# Tuning a nanobody against RimM

The nanobody in this design run covers a patch of strands and adjoining loops on ribosome maturation factor RimM from Actinomycetes. Much of this surface is nonpolar, with an exposed serine and aspartate among its polar features.

Target sequence: MFIVDTADLPTIDDPDEFYDHELEGMRVITVDGTAVGVVREVLHTAAGELLSVKADPDGREVLVPFVSAIVTSVSRETSTVCIDPPDGLLNLDQV

Starting nanobody: EVQLVESGGGVVQPGGSLRLSCVASRIFDKDNYMAWYRQTPGNQRDWLATIFYGGLTMYADSVKGRFTVSRDNAKNTVYLQMNSLRPEDTALYYCRDKYSDYWGQGTLVTVSS

Here is the predicted structure of the unmutated complex.
Amino acid sequence: MFIVDTADLPTIDDPDEFYDHELEGMRVITVDGTAVGVVREVLHTAAGELLSVKADPDGREVLVPFVSAIVTSVSRETSTVCIDPPDGLLNLDQV
Amino acid sequence: EVQLVESGGGVVQPGGSLRLSCVASRIFDKDNYMAWYRQTPGNQRDWLATIFYGGLTMYADSVKGRFTVSRDNAKNTVYLQMNSLRPEDTALYYCRDKYSDYWGQGTLVTVSS
Repeated sequence: MFIVDTADLPTIDDPDEFYDHELEGMRVITVDGTAVGVVREVLHTAAGELLSVKADPDGREVLVPFVSAIVTSVSRETSTVCIDPPDGLLNLDQV
Repeated sequence: EVQLVESGGGVVQPGGSLRLSCVASRIFDKDNYMAWYRQTPGNQRDWLATIFYGGLTMYADSVKGRFTVSRDNAKNTVYLQMNSLRPEDTALYYCRDKYSDYWGQGTLVTVSS
């Protein structure tokens, strides 16, 4: 038996908390408010779940690990996933 | 304050292999990750690879298939296994975690015949 503390809101360390269809279509933003794109699908791998994000503005695919080290919040109310991306995740400025 | 110590660099011929180590004083938890970088003179540090608590990894295209990052939780150590080394891999190599505030001294890798 376990007791759930309501002060501890759900975290991202349980990816089974969200169905794929709940995540599909959510907007992805960074912690500083920068728009990244929209979740197109959830990929299930041996190493865990990845969000396939169609990035603004070029529509390229960005794979976001659905882990608490990167995903800081998920809001069903605003249909928004907030991320704190490590270097290399967004492939920023490969020019 | 976390201290991350890189080691294992050296001189190796093209096509050779090296394994770098990164020893951390901070315990790796679910909210952390560890990443490898390298720097050549006159250039910014380049991200190479990241390993997350659960074992998920990411690699830069330039090293994918040749470099492998791994972790030994008992030793609080992360490794970078570097195979099929090329002269352009010559650089000073660094490790950082999510919470690092500064760069360490790094470990030098020289790929030369």

Residues are numbered sequentially along each chain, without an antibody numbering scheme. All structures and binding changes here are computed, not measured.

At the outset, the binder's CDR1 meets target Asp13, Ser68 and Pro86, while CDR2 lies over Ala47, Pro65, Val67, Ala69, Ile70 and Leu89. Framework residues reach target Asp87 and Gly88, and Lys98 in CDR3 hydrogen-bonds to the backbone of target Ala69. Each step makes one or two swaps in the best design so far, called the parent.

## 1. D29G and K30R

With D29G and K30R in CDR1, predicted binding is improved. Position 29 has no lasting target contact as either residue. Arg30 keeps the backbone hydrogen bond that Lys30 made to target Ser68 but no longer rests against Asp13. The pose shifts, and binder Asp31 loses its own bond to Ser68. These contacts do not explain the gain, and neither swap can be credited alone. Both carry forward.

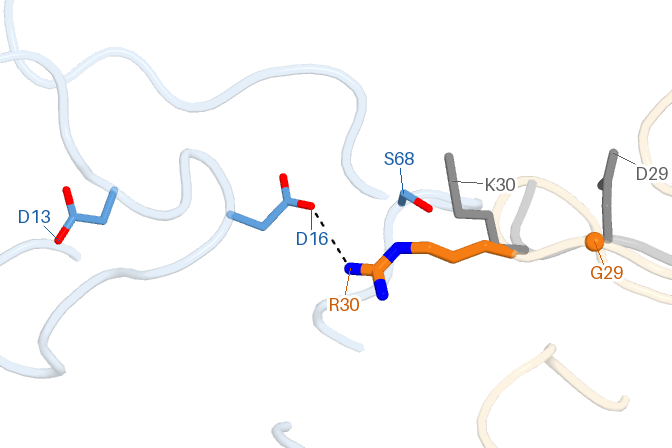
K30R and D29G near target Asp13, Asp16 and Ser68, with old side chains gray, new ones orange and target residues blue. Dashes in these pictures mark polar contacts in a single prediction; the text goes by what most predictions agree on, which may be fewer bonds.

## 2. Y33W

Y33W, also in CDR1, outperforms the parent in silico. Tyrosine lay against target Pro86, whereas tryptophan reaches both Pro86 and Ala69, so its broader ring probably bridges the two loops better.

The binder also resettles. Its Asp31 regains the bond to Ser68, Tyr37 now hydrogen-bonds to the backbone of target Asp87, Trp47 trades Asp87 for Leu89, and Phe52 leaves Pro86. Trp33 joins the parent.

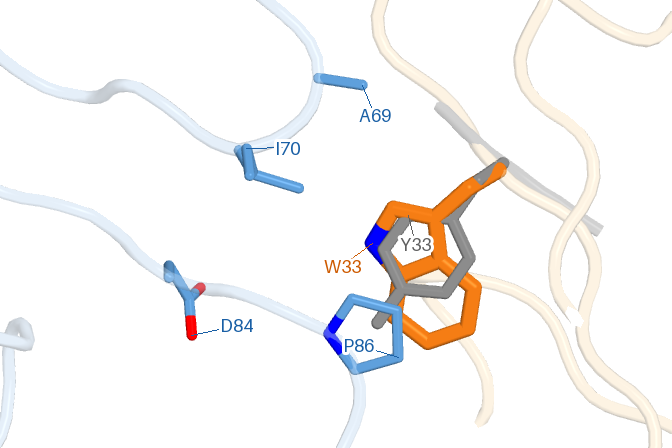
Y33W beside target Ala69, Ile70, Asp84 and Pro86.

## 3. D31F

D31F is predicted to be very harmful. The parent's Asp31 hydrogen-bonds to target Ser68, while the variant has no reliable pose. Phenylalanine may be too bulky and nonpolar for this CDR1 site. The missing bond is unlikely to be the whole reason, since step 1 came out ahead without it. Asp31 stays.

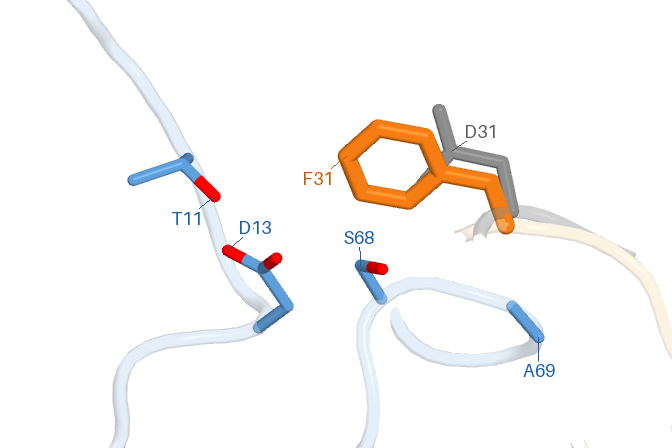
D31F laid onto the parent's pose, near target Asp13, Ser68 and Ala69.

## 4. R30D and W33Y

Combining R30D with W33Y reduces predicted binding. Binder Arg30 only grazes target Ser68 and Ala69 in the parent, and Asp30 makes a backbone hydrogen bond to Ser68. Tyr33, however, holds Pro86 without reaching Ala69. The pose shifts, Asp31 loses its bond, and binder Tyr37 and Trp47 return to their earlier contacts with Asp87. Undoing step 2 is a plausible cause, though this pair cannot establish it. Both swaps are dropped.

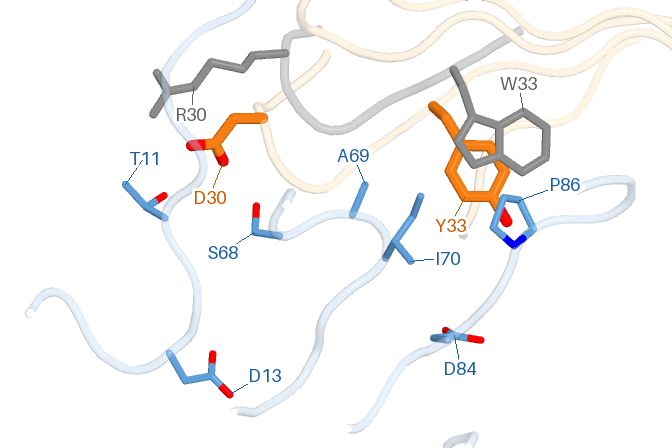
R30D and W33Y with target Ser68, Ala69 and Pro86.

## 5. D31V and L56F

The pair D31V and L56F underperforms badly in silico, and the model cannot place it with confidence. In the parent, Asp31 bonds to target Ser68, and Leu56 in CDR2 nestles against Ala47, Leu50 and Pro65. Valine offers no polar side chain, and a rigid phenyl ring may fit poorly where leucine sat. Either could be responsible, and neither is kept.

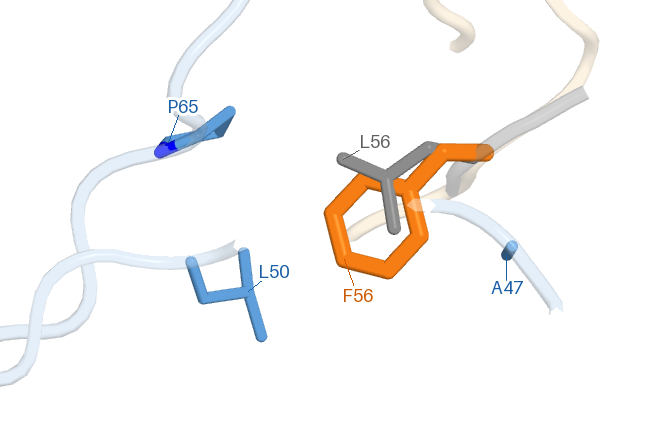
L56F laid onto the parent's pose, beside target Ala47, Leu50 and Pro65.

## 6. D31R and K98V

After D31R and K98V, predicted binding falls sharply. The parent uses Asp31 and Lys98 to hydrogen-bond to target Ser68 and the Ala69 backbone, and the variant finds no convincing pose. Arginine reverses the charge at 31, while valine lacks lysine's reach and amino group. Their separate effects are unknown, and the parent stands.

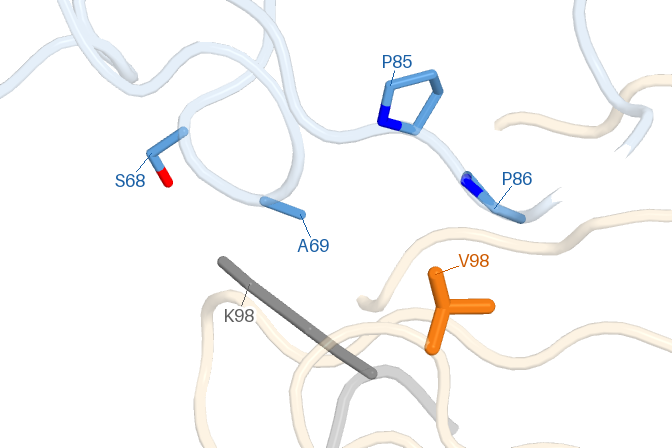
K98V laid onto the parent's pose, near target Ser68, Ala69 and Pro86.

## 7. D31Y and F52W

Together, D31Y and F52W are predicted to do great harm, leaving the pose uncertain. Besides Asp31's bond to target Ser68, the change involves Phe52 in CDR2, which sits among target Pro65, Val67, Ala69, Ile70 and Leu89. Tryptophan might crowd that hydrophobic cluster. Yet an aromatic ring at 31 was enough for a large predicted loss in step 3, so this says little about position 52. Neither swap survives.

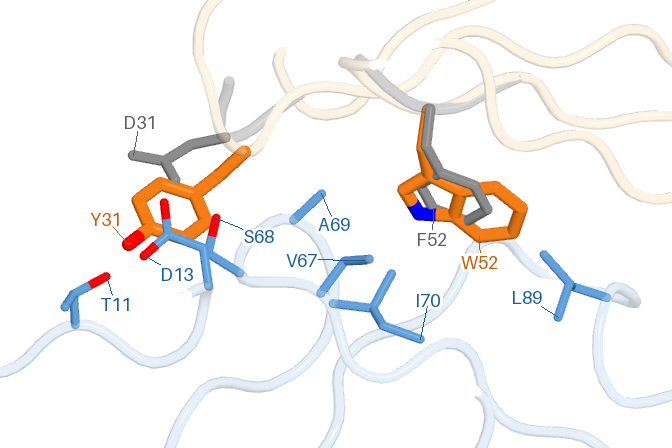
F52W and D31Y laid onto the parent's pose, with target Val67, Ser68, Ile70 and Leu89.

## 8. K98R

K98R in CDR3 underperforms the parent in silico. Lysine hydrogen-bonds to the backbone of target Ala69, whereas arginine simply leans against that residue. Both are positively charged, so the difference is probably geometric: lysine's compact amino group may reach a backbone oxygen that the wide, flat guanidinium cannot approach as well. Lys98 remains.

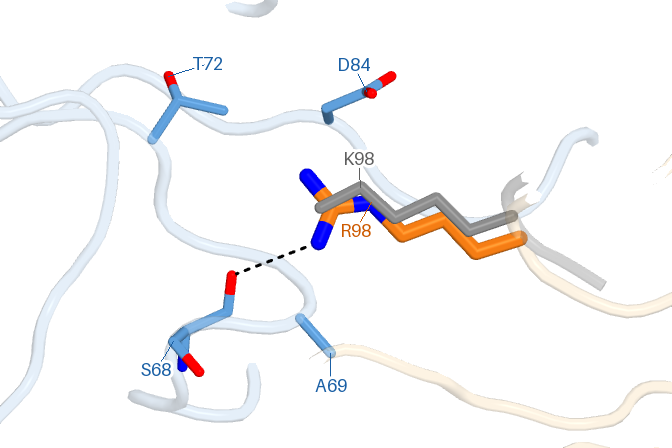
K98R near target Ser68, Ala69, Thr72 and Asp84.

## 9. L56Q

L56Q greatly reduces predicted binding. The parent's leucine contacts target Ala47, Leu50 and Pro65, but with glutamine no dependable pose emerges. The two side chains are similar in size, which points to polarity as the problem. Burying an amide costs its hydrogen bonds to water, and these nonpolar side chains cannot replace them. The swap is discarded.

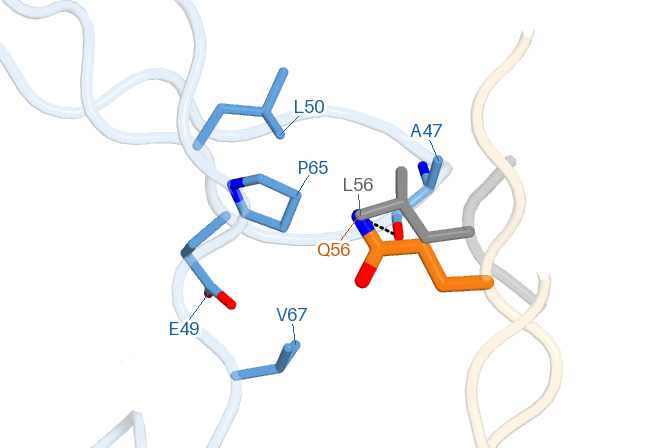
L56Q beside target Ala47, Leu50 and Pro65.

## 10. R30Y

R30Y is predicted to be harmless, with no clear gain. Like arginine, tyrosine only brushes target Ser68 and Ala69, suggesting that this side chain lies at the rim of the interface. Binder Asp31 loses its bond to Ser68 at no evident cost, another sign that the bond itself is dispensable. The parent keeps Arg30.

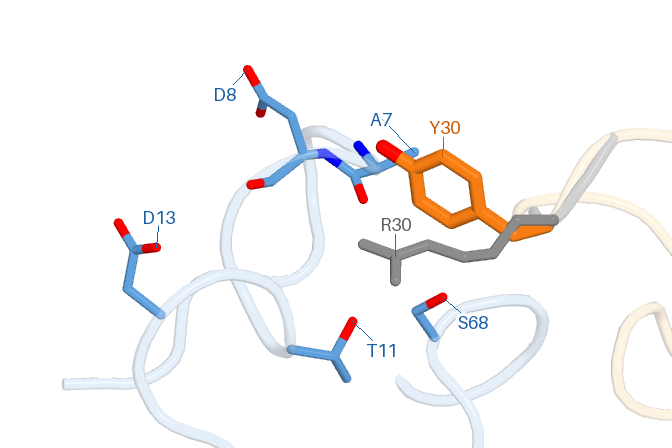
R30Y near target Thr11, Asp13 and Ser68.

## 11. G29D and L56I

G29D with L56I improves predicted binding. Restored Asp29, like the glycine, makes no persistent target contact. Ile56 keeps leucine's contacts with target Ala47, Leu50 and Pro65 and adds Gly48, while binder Arg30 recovers its backbone bond to Ser68. Isoleucine branches closer to the backbone and may fit this patch more snugly, but Asp29 could also help by shaping CDR1. Both enter the parent.

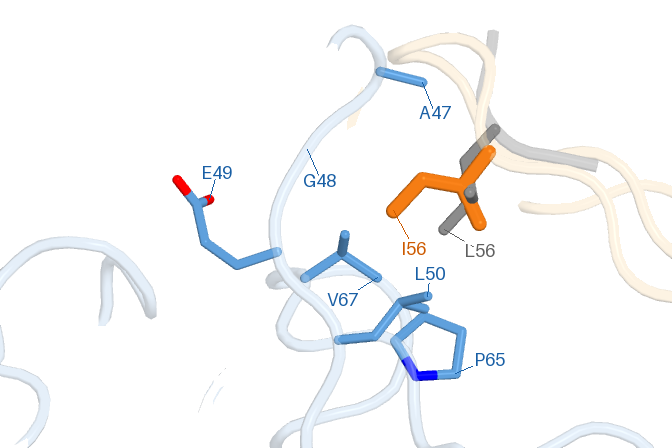
L56I against target Ala47, Gly48, Leu50 and Pro65.

## 12. T50S and F52L

With T50S and F52L in CDR2, the design falls far below the parent in silico and lacks a trustworthy pose. Binder Thr50 touches target Pro86 and Leu89, and Phe52 fills the neighboring hydrophobic cluster. Serine removes a methyl group and leucine is smaller than phenylalanine, so the pair may leave a gap over Leu89. The blame cannot be divided, and both are rejected.

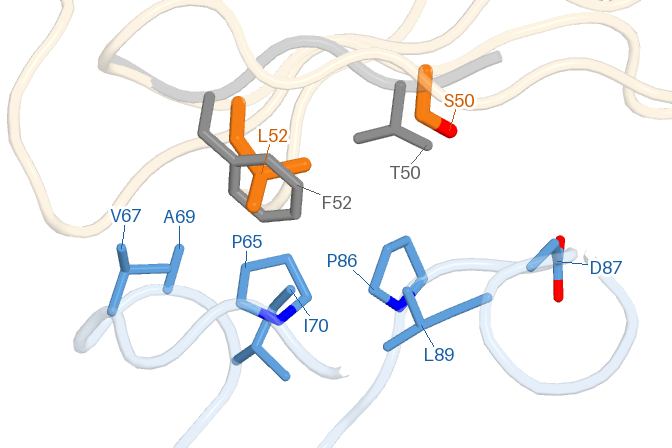
T50S and F52L with target Pro65, Ile70, Pro86 and Leu89.

## 13. D31S and F52R

Pairing D31S with F52R is predicted to be severely harmful, and no clear binding pose results. Serine could in principle replace Asp31's bond to target Ser68, though it lacks the charge. Arginine would put a charge where Phe52 meets target Val67, Ile70 and Leu89, which is usually costly. Either or both may matter, and the parent is retained.

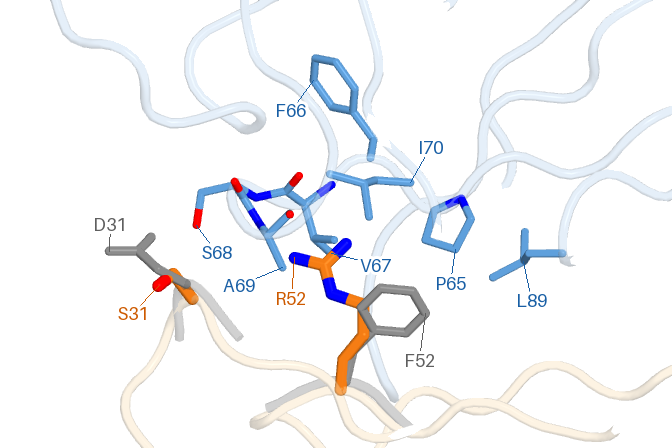
F52R and D31S laid onto the parent's pose, near target Val67, Ser68, Ile70 and Leu89.

## 14. R30A

R30A leaves predicted binding essentially unchanged. Alanine preserves the backbone hydrogen bond to target Ser68 despite lacking most of arginine's side chain. Together with step 10, this suggests that side-chain size and charge matter little here. With nothing gained, Arg30 stays.

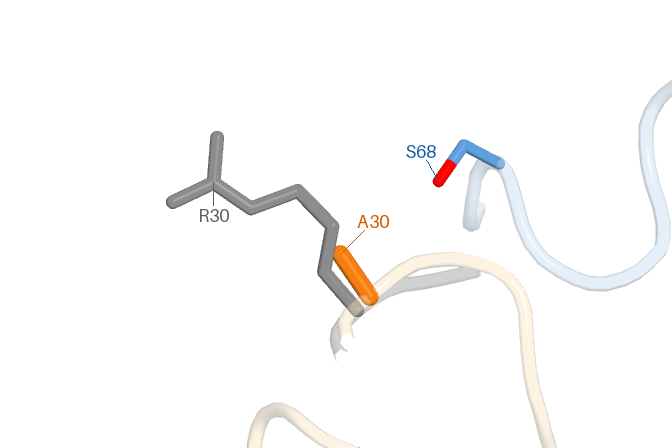
R30A beside target Ser68.

## 15. W33Y

On its own, W33Y causes a large drop in predicted binding. Tyrosine keeps target Pro86 but loses Ala69, and the pose shifts. Binder Tyr37 exchanges its bond to the Asp87 backbone for the earlier bond to that residue, Trp47 moves back to Asp87, and Phe52 picks up Pro86. Binder Trp47 and Thr50 both leave Leu89. This mirrors step 2 and suggests that tryptophan helps seat the whole interface, so it is kept.

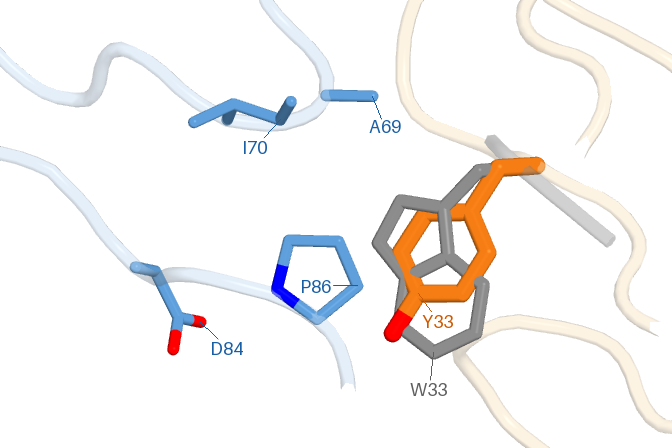
W33Y with target Ala69, Ile70, Asp84 and Pro86.

## 16. W33R and I56E

W33R plus I56E heavily underperforms in silico, with no credible pose. In the parent, Trp33 spans target Ala69 and Pro86, and Ile56 covers the patch around Leu50. Each swap brings a charge to a largely nonpolar contact, so either could account for the result. Neither carries forward.

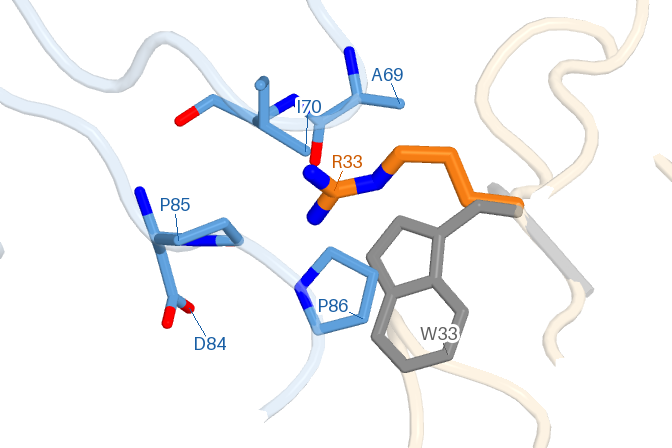
W33R laid onto the parent's pose, near target Ala69, Asp84 and Pro86.

## 17. I56G

For I56G, predicted binding is much reduced and the binder's placement becomes uncertain. Glycine has no side chain to replace isoleucine against target Ala47, Gly48, Leu50 and Pro65, and it may also loosen CDR2. Avoiding polarity seems insufficient, as the site appears to need filling. Ile56 remains.

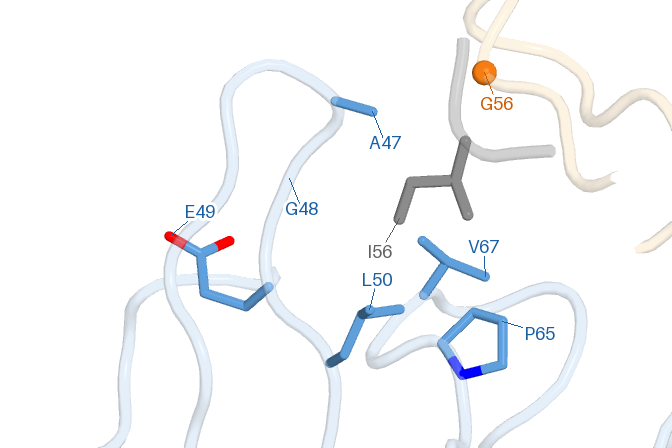
I56G beside target Ala47, Gly48, Leu50 and Pro65.

## 18. I56D

I56D is predicted to be highly harmful, giving no well-defined pose. Aspartate would place a carboxylate on the nonpolar surface that isoleucine covers, close to the target's acidic Glu49. Repulsion may contribute, but neutral glutamine and glycine also fared badly, so lost hydrophobic contact is the simpler inference. The swap is set aside.

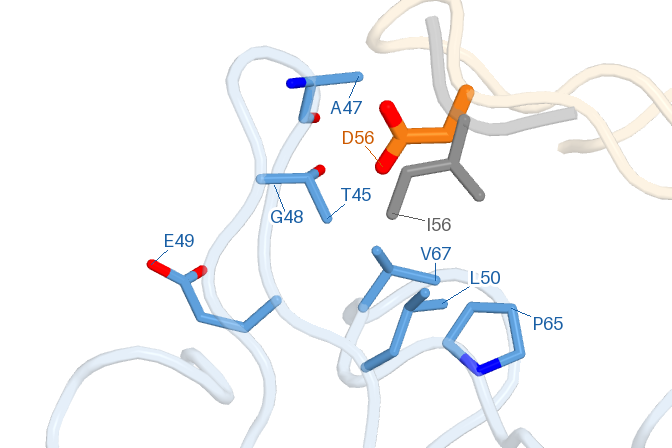
I56D laid onto the parent's pose, near target Ala47, Glu49, Leu50 and Pro65.

## 19. D31H and F52I

With D31H and F52I, predicted binding drops steeply and the model settles on no firm pose. Histidine replaces the small acid facing target Ser68 with a ring. Isoleucine stays hydrophobic but may not match Phe52's reach across target Pro65, Val67, Ala69, Ile70 and Leu89. The effects cannot be separated, and neither swap is adopted.

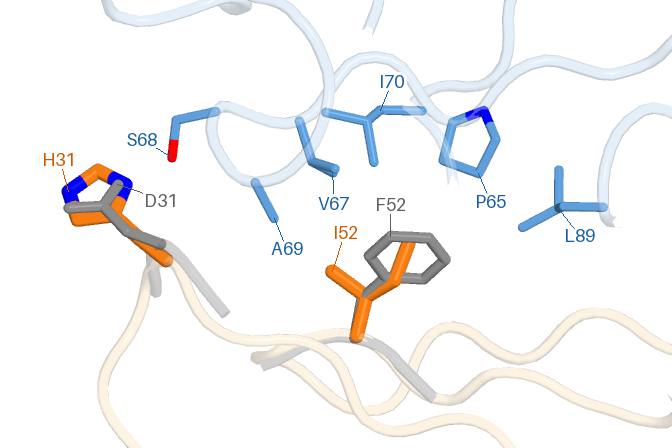
F52I and D31H laid onto the parent's pose, with target Val67, Ser68, Ile70 and Leu89.

## The final design

The best design is the one from step 11, which differs from the start by K30R, Y33W and L56I. It far outperforms the starting nanobody in silico, although confidence in its predicted interface is only moderate.

Final nanobody: EVQLVESGGGVVQPGGSLRLSCVASRIFDRDNWMAWYRQTPGNQRDWLATIFYGGITMYADSVKGRFTVSRDNAKNTVYLQMNSLRPEDTALYYCRDKYSDYWGQGTLVTVSS

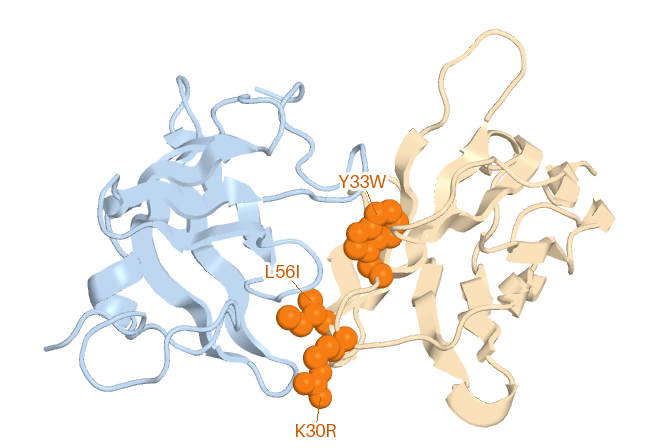
The final complex, with the target pale blue, the binder pale orange and side chains that differ from the start as orange spheres.

## What this target wants from a binder

The predictions favor close hydrophobic coverage. At binder position 33 they prefer tryptophan to tyrosine, bridging target Ala69 and Pro86. At 56 they favor a branched aliphatic residue, isoleucine or leucine, against target Ala47, Leu50 and Pro65. Phe52 between these patches is worth keeping, although every replacement came with a second swap. Binder Tyr37, Trp47, Thr50 and Met58 extend the interface around target Asp87 and Leu89, but none was tested alone.

Among polar residues, the predictions favor Lys98 for bonding to the target's Ala69 backbone and Asp31 facing Ser68. Every design replacing Asp31 fared far worse, though only phenylalanine was tried singly. Position 30 is permissive, accepting arginine, tyrosine or alanine.

The changes the predictions most clearly disfavor are a polar, acidic or missing side chain at 56, tyrosine at 33, phenylalanine at 31 and arginine at 98.